The binder covers a largely nonpolar surface of its target, a VOC family protein, where a helix lies beside neighbouring strands and loops and the end of the chain. All structures here are modelled, and every effect on binding comes from a calculation on the interface rather than from an experiment.

Target sequence: MKIESLDHLVLTVADIERACIFYEAVLGMEHVEADGRHALHFGTQKINLHQKDHTFEPKARHPAPGSADLCFLTAVPMPDVLTHLARCDVPLVEGPVGRSGATGPLLSVYVRDHDENLIEISNLVR

Starting minibinder, 75 residues: QSEEDDEEARELLQMIFEAAAFNGKSWKEVLPEVIKELSDREIKLIRNYMKKNLSPSHVEFFEKLAKKYGKALNQ

Here is the predicted structure of the unmutated complex.
């Protein structure tokens, strides 16, 4: 048995429209709606969104807004990431700071979305 | 400041961030050593870029360290 990649994850959100605004404007993801379902696409992955008051089965045992801690990679240089966050009025939780990533060192900053999920935005170093 | 000056400032700032990443540290932790190696001109370029493009807290921290190590700043 060998897992190759993460195809998608689910976020349970308090407000799908606000989540879409954040992830589209701040992180440059693409919102896709089909068959009453909402997703945010980026690279070769997606995030499926569940409204906390109207979730779909099967689901996580404790689907709660604000329970996620996620790291996203970008090729956008960190000075430009910081300028973009400032223009979006998104405060930093921490960074820029060095971290260990899955494939090597990361240069990271941390922010929060509207549900207080922890969002790490990172460049691969070298 | 000119577009060329802003590009130089961005590159210097990126160098500081990469030093942090290689050492597993915050940019604030590596900045004291890096500031000693920068000329007054380079420090002014970074400060002016940060004032235009980054948050006030980044600028305040950078200016505080630059003054601590005797670097000249335009007011």
């Amino acid at each position: 048995m060998k897992i190759e990649s993460l195809d998608h994850l689910v976020l349970t959100v308090a407000d799908i429209e606000r989540a879409c605004i954040f992830y589209e404007a701040v992180l440059g993801m693409e919102h896709v709606e089909a068959d009453g379902r909402h997703a945010l696409h980026f690279g070769t992955q997606k995030i499926n969104l569940h409204q906390k008051d109207h979730t779909f089965e099967p689901k996580a045992r404790h689907p709660a807004p604000g329970s996620a801690d996620l790291c996203f990679l970008t090729a956008v240089p960190m000075p430009d990431v910081l300028t973009h966050l400032a223009r979006c009025d998104v405060p930093l939780v921490e960074g820029p700071v060095g971290r260990s990533g899955a494939t090597g060192p990361l240069l990271s900053v941390y922010v929060r979305d509207h549900d207080e999920n922890l969002i790490e935005i990172s460049n691969l170093v070298r | 400041q000119s577009e060329e000056d802003d590009e130089e400032a961005r590159e210097l700032l990126q160098m500081i961030f990469e030093a942090a990443a290689f050492n597993g540290k915050s940019w604030k932790e590596v900045l004291p050593e890096v500031i000693k190696e920068l000329s007054d001109r380079e420090i002014k370029l970074i400060r002016n870029y940060m004032k235009k493009n980054l948050s006030p807290s980044h600028v305040e921290f950078f200016e505080k360290l630059a003054k601590k190590y005797g670097k000249a700043l335009n007011q």

Each variant is built on the template, meaning the best design so far, and compared with it. Swapped residues always belong to the binder.

The first variant has leucine in place of Ala21, a helix 1 residue resting against target Leu107 and Val125. The swap is predicted to diminish binding sharply. No reliable bound arrangement emerges, probably because the space that fits a methyl group cannot take leucine.

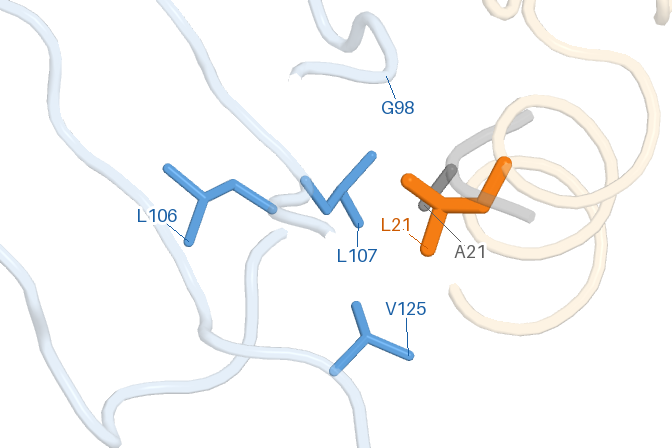
Leucine in place of Ala21 near target Leu107 and Val125, with the old side chain gray, the new one orange and target residues blue. Each close-up shows one of several predicted models, with close polar atoms joined by dashes; the discussion ignores those that don't recur across predictions.

Next come lysine in place of Arg10, methionine in place of Phe17 and tyrosine in place of Leu54. On the target, Arg10 touches Pro79 and forms a salt bridge with Asp80, Phe17 sits among Met78, Pro79, Leu82, Pro96 and Leu107, and Leu54 meets Leu82. Predicted binding is greatly diminished, and the binder's placement becomes uncertain. Losing the central aromatic ring is a plausible cause, though any of the swaps could contribute.

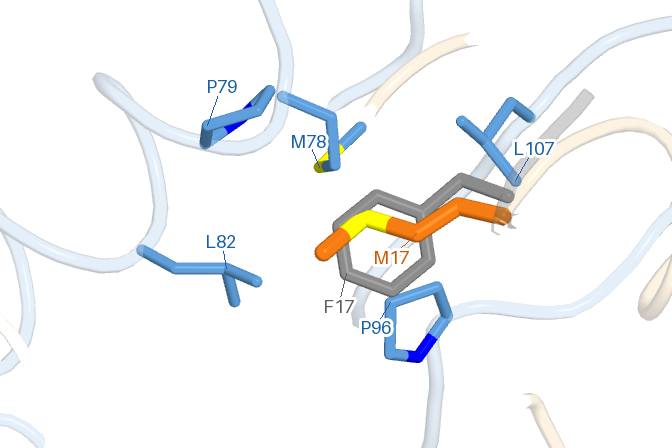
Methionine in place of Phe17, with target Met78, Pro79, Leu82, Pro96 and Leu107.

Methionine in place of Phe17, in that same nonpolar cluster, is now paired with methionine in place of Phe22, which leans on target Val125. The pair is predicted to diminish binding heavily. The complex cannot be modelled with confidence, which suggests that flexible chains substitute poorly for one or both rigid rings.

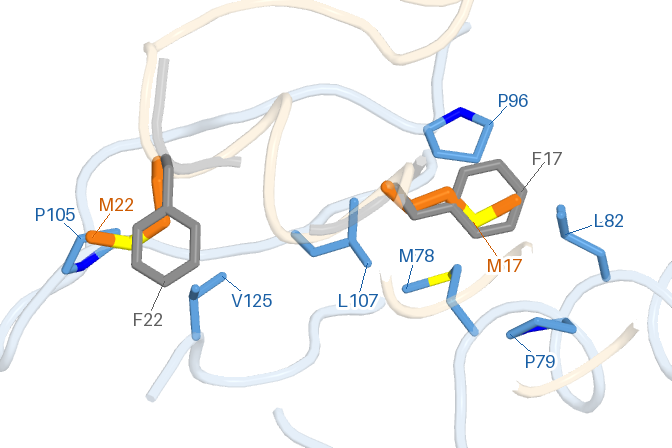
Methionines in place of Phe17 and Phe22, with target residues including Met78, Pro96, Leu107 and Val125.

Another variant carries proline in place of Arg10, valine in place of Ala21 and leucine in place of Phe22. The arginine meets target Pro79 and Asp80, while the other two together cover target Leu107 and Val125. Modelled binding is much diminished. The nonpolar contacts at these positions persist, binder Gln14 gains hydrogen bonds to the target's Met78 backbone and Asn123, and binder Glu18 reaches target Val125. However, the salt bridge disappears and binder Phe17 leaves target Met78, Pro79 and Leu82. Proline or the bulkier valine may displace helix 1.

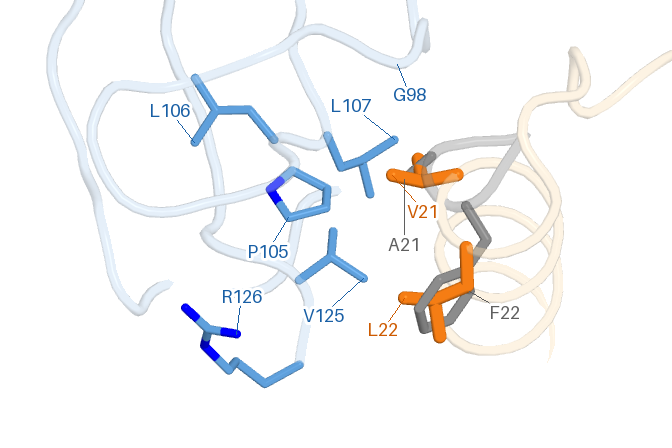
Valine in place of Ala21 and leucine in place of Phe22, near target Leu107, Val125 and Arg126.

Asparagine in place of Lys25 comes with leucine in place of Tyr49. Lys25, in a loop, makes a backbone-to-backbone hydrogen bond with target Gly98, and Tyr49, on helix 3, grazes target Pro79, Asp80 and Thr83. These swaps are expected to diminish binding severely. No dependable complex results, perhaps because asparagine reshapes the loop or leucine fills less space than the ring.

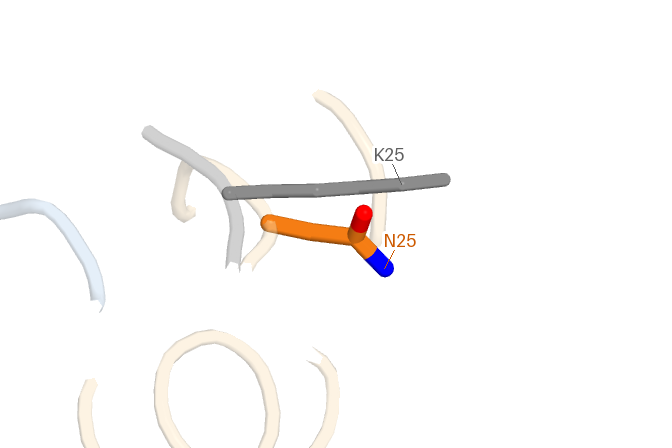
Asparagine in place of Lys25, with no target residue near enough to draw.

The next variant has asparagine in place of Gln14, which touches target Pro79, and tyrosine in place of Arg47, a helix 3 residue without lasting target contact. Together they are predicted to boost binding, and both enter the template. Asn14 still meets Pro79, Tyr47 stays off the interface, and binder His58 gains a hydrogen bond to the target's Gly95 backbone. The binder may settle differently, but contacts at the swapped positions do not explain the gain.

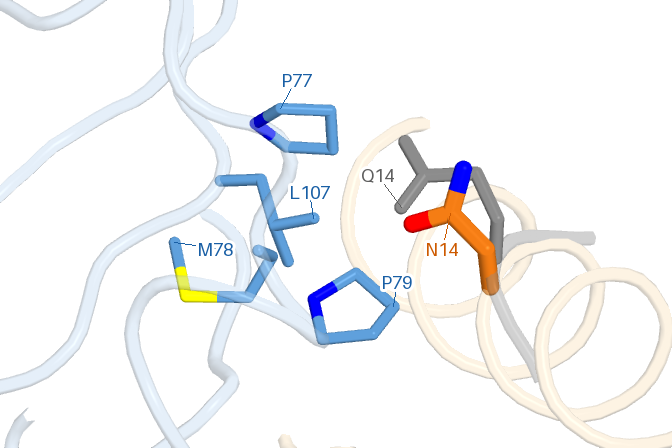
Asparagine in place of Gln14, with target Pro77, Met78, Pro79 and Leu107.

Histidine in place of Lys25 alters the loop residue whose backbone pairs with target Gly98. This is predicted to diminish binding. The hydrogen bond survives, so the contacts offer no explanation, although histidine may suit the loop's shape less well.

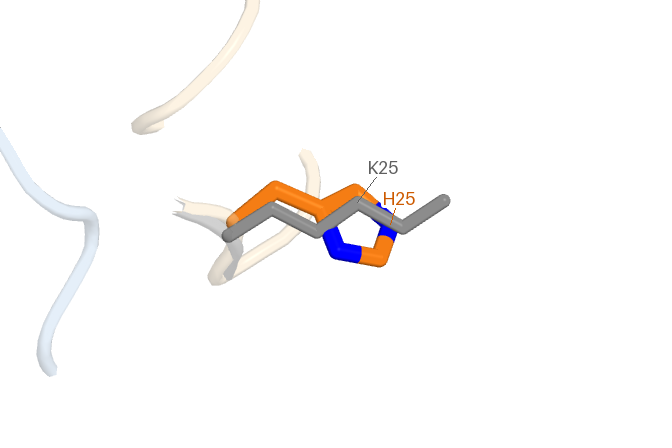
Histidine in place of Lys25, with no target residue in drawing range.

On helix 4, phenylalanine goes in place of His58, which touches target Leu92 and bonds to the Gly95 backbone. The calculation predicts a boost to binding, and Phe58 is carried forward. Its ring contacts target Leu82, Leu92 and Pro96. Burying this nonpolar patch apparently outweighs losing both the hydrogen bond and the contact between binder Ser26 and target Val97.

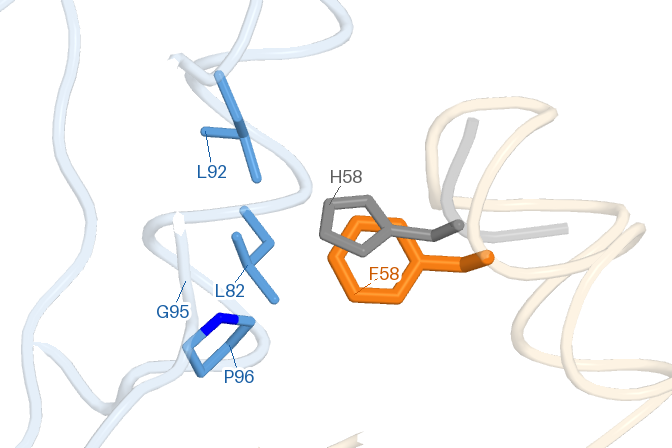
Phenylalanine in place of His58, with target Leu82, Leu92, Gly95 and Pro96.

Three swaps follow together: isoleucine in place of Glu18, arginine in place of Phe22 and phenylalanine in place of Tyr49. In the template these residues only brush the target, Glu18 at Leu107 and Arg126, Phe22 at Arg126, and Tyr49 at Pro79, Asp80 and Thr83. The set is predicted to boost binding and joins the template. Arg22 lies against target Val125 and hydrogen-bonds to the Arg126 backbone, Phe49 settles onto target Pro79, and Ile18 skims target Leu107 and Val125. Binder Ser26 also regains target Val97. Closer contact around the rim probably helps, though no single swap can take the credit.

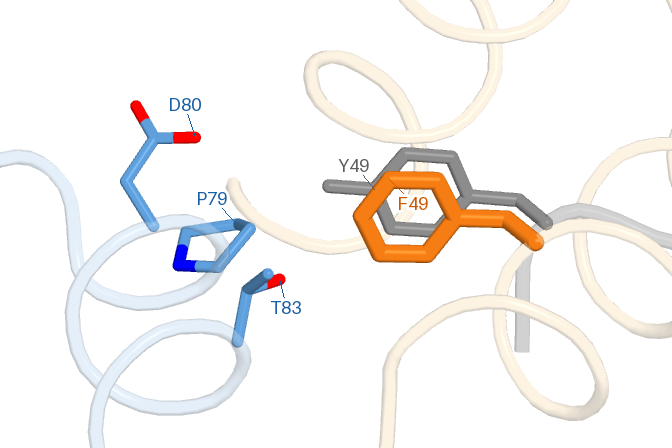
Phenylalanine in place of Tyr49, with target Pro79, Asp80 and Thr83.

Valine in place of Phe17 changes the residue surrounded by target Met78, Pro79, Leu82, Pro96 and Leu107. On its own, it is predicted to diminish binding greatly. Valine misses Pro79 and Leu82, and although binder Leu13 now reaches Pro79, binder Arg22 loses its hydrogen bond. The short side chain seems unable to span the pocket.

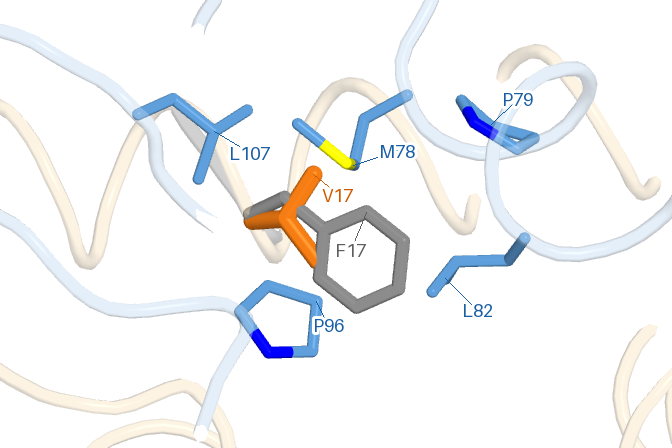
Valine in place of Phe17, with target Met78, Pro79, Leu82, Pro96 and Leu107.

Glutamine in place of Asn14, beside target Pro79, is combined with threonine in place of Ser26, which rests on target Val97. Computed binding is diminished. Yet Gln14 adds contact with target Pro77 and hydrogen bonds to the Met78 backbone and Asn123, Thr26 keeps Val97, and binder Ile18 closes onto target Leu107 and Val125. These contacts do not account for the loss, which might reflect the cost of burying polar groups or of branching in the loop.

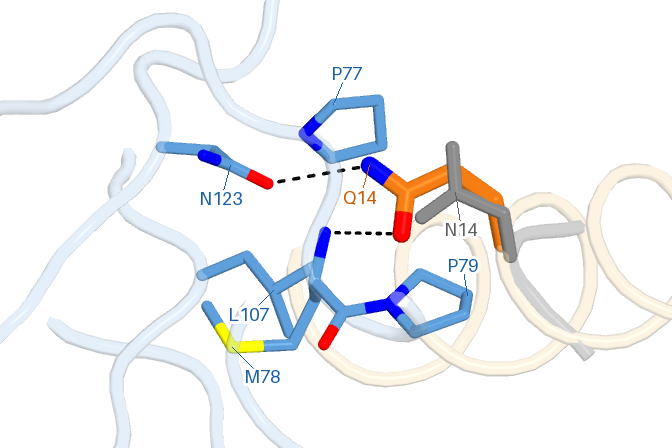
Glutamine in place of Asn14, with target Pro77, Met78, Pro79 and Asn123.

With histidine in place of Arg10, the swap falls on the partner of target Pro79 and Asp80. Predicted binding is essentially unchanged, and the template keeps arginine. Histidine touches target Pro77, Pro79 and Asp80 and hydrogen-bonds to Asp80, which plausibly offsets the lost salt bridge.

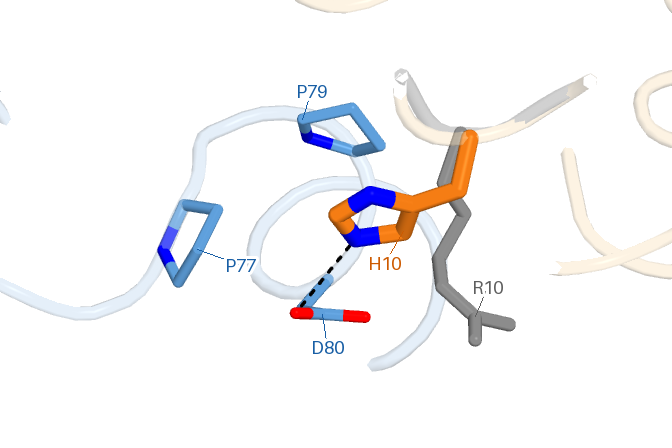
Histidine in place of Arg10, with target Pro77, Pro79 and Asp80.

The following variant puts valine in place of Ser26, the loop residue against target Val97. It is predicted to diminish binding, although that contact remains. Valine and threonine both branch close to the backbone, so this loop may prefer a small, unbranched residue here.

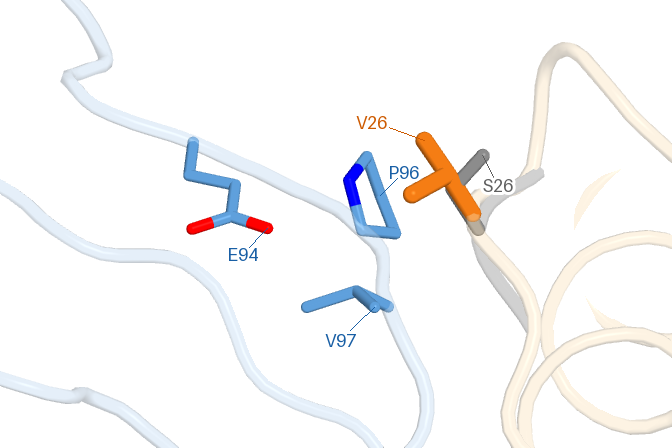
Valine in place of Ser26, with target Glu94, Pro96 and Val97.

In the same loop, lysine goes in place of Gly24, which lies just within reach of target Gly98. Modelled binding holds steady, and the swap is not kept. Lys24 gains a hydrogen bond to target Ser100, perhaps too exposed to water to add much.

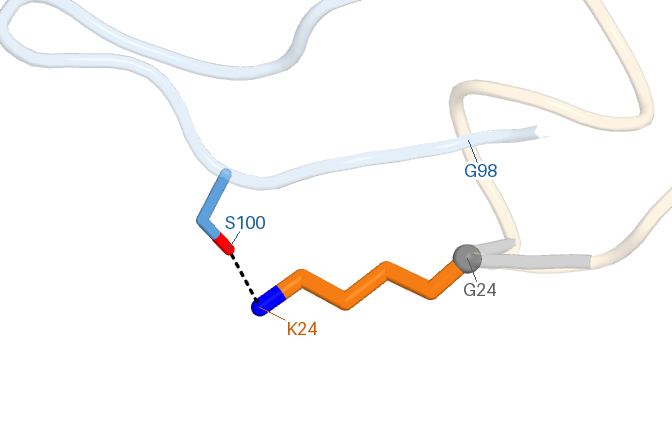
Lysine in place of Gly24, with target Gly98 and Ser100.

Threonine in place of Arg10, glutamine in place of Arg22 and tryptophan in place of Phe58 arrive together. On the target, Arg10 engages Pro79 and Asp80, Arg22 meets Val125 and the Arg126 backbone, and Phe58 covers Leu82, Leu92 and Pro96. The combination is predicted to diminish binding steeply. Thr10 keeps only Pro79, Gln22 keeps only Val125, and Trp58 loses Leu92. The missing polar links and an oversized ring may each play a part.

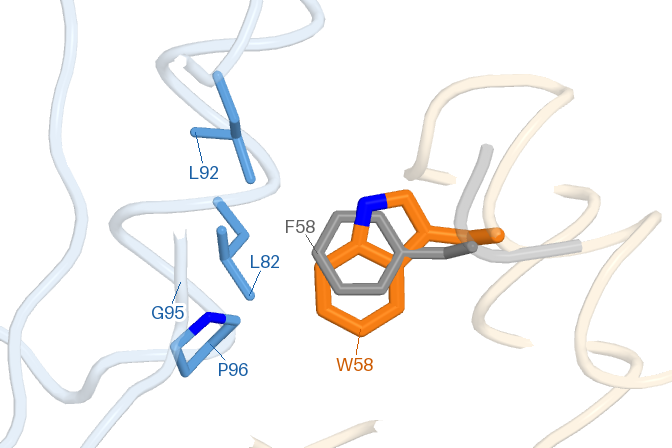
Tryptophan in place of Phe58, with target Leu82, Leu92, Gly95 and Pro96.

Alanine in place of Phe49, which lies on target Pro79, accompanies tyrosine in place of Phe58, over target Leu82, Leu92 and Pro96. Expected binding is strongly diminished. Ala49 no longer holds any target contact, while Tyr58 keeps the same neighbours. Uncovering Pro79, pushing a hydroxyl into a nonpolar patch, or both could be responsible.

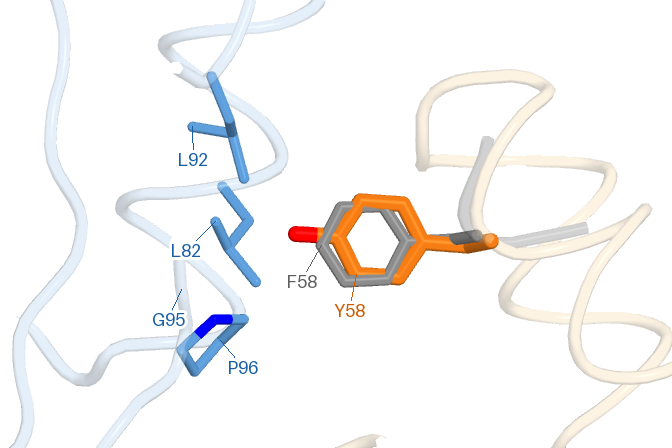
Tyrosine in place of Phe58, with target Leu82, Leu92, Gly95 and Pro96.

Arginine in place of Lys25 changes the side chain at the backbone link to target Gly98. It is predicted to leave binding about the same, so lysine stays. The link persists, and the contrast with histidine suggests that a long, flexible, positive side chain suits this position.

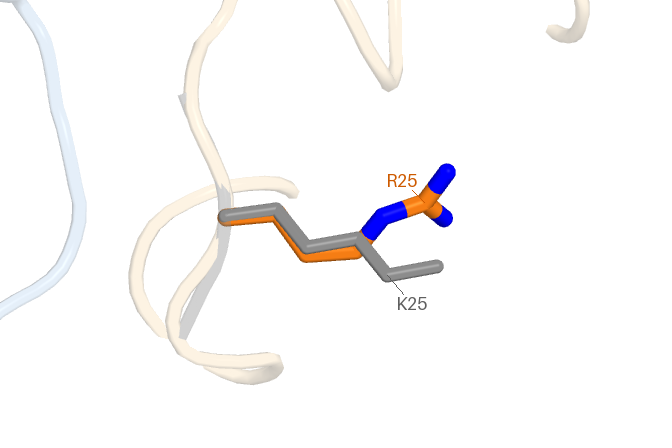
Arginine in place of Lys25, with no target residue close enough to show.

The best design overall carries Asn14, Ile18, Arg22, Tyr47, Phe49 and Phe58. Together these swaps are predicted to boost binding greatly over the start, with a confidently modelled interface.

Final sequence: QSEEDDEEARELLNMIFIAAARNGKSWKEVLPEVIKELSDREIKLIYNFMKKNLSPSFVEFFEKLAKKYGKALNQ

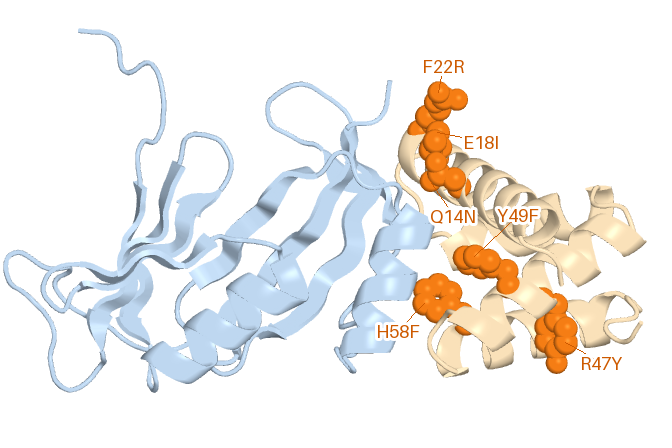
The whole final complex, with the target pale blue, the binder pale orange and side chains that differ from the start as orange spheres.

Against this target, the predictions favor a nonpolar centre built on two binder phenylalanines: position 17 among target Met78, Pro79, Leu82, Pro96 and Leu107, and position 58 over target Leu82, Leu92 and Pro96. Beside them, binder Ala21 needs to stay small against target Leu107, and binder Leu54 adds cover for target Leu82. Phenylalanine at 49 and asparagine at 14 both meet target Pro79, though their support comes only from combined swaps.

At the rim, the predictions favor arginine or histidine at binder position 10 for target Asp80 and, less certainly, arginine at 22 for the target's Val125 and Arg126 backbone. The backbones of binder residues 25 and 27 pair with target Gly98 and Pro96, in a stretch that does best with lysine or arginine at 25 and serine at 26. They argue against shrinking position 17, enlarging 21 or branching 26, and, more tentatively, against proline in helix 1, a small residue at 49, or tyrosine or tryptophan at 58. An added hydrogen bond does not by itself promise better predicted binding.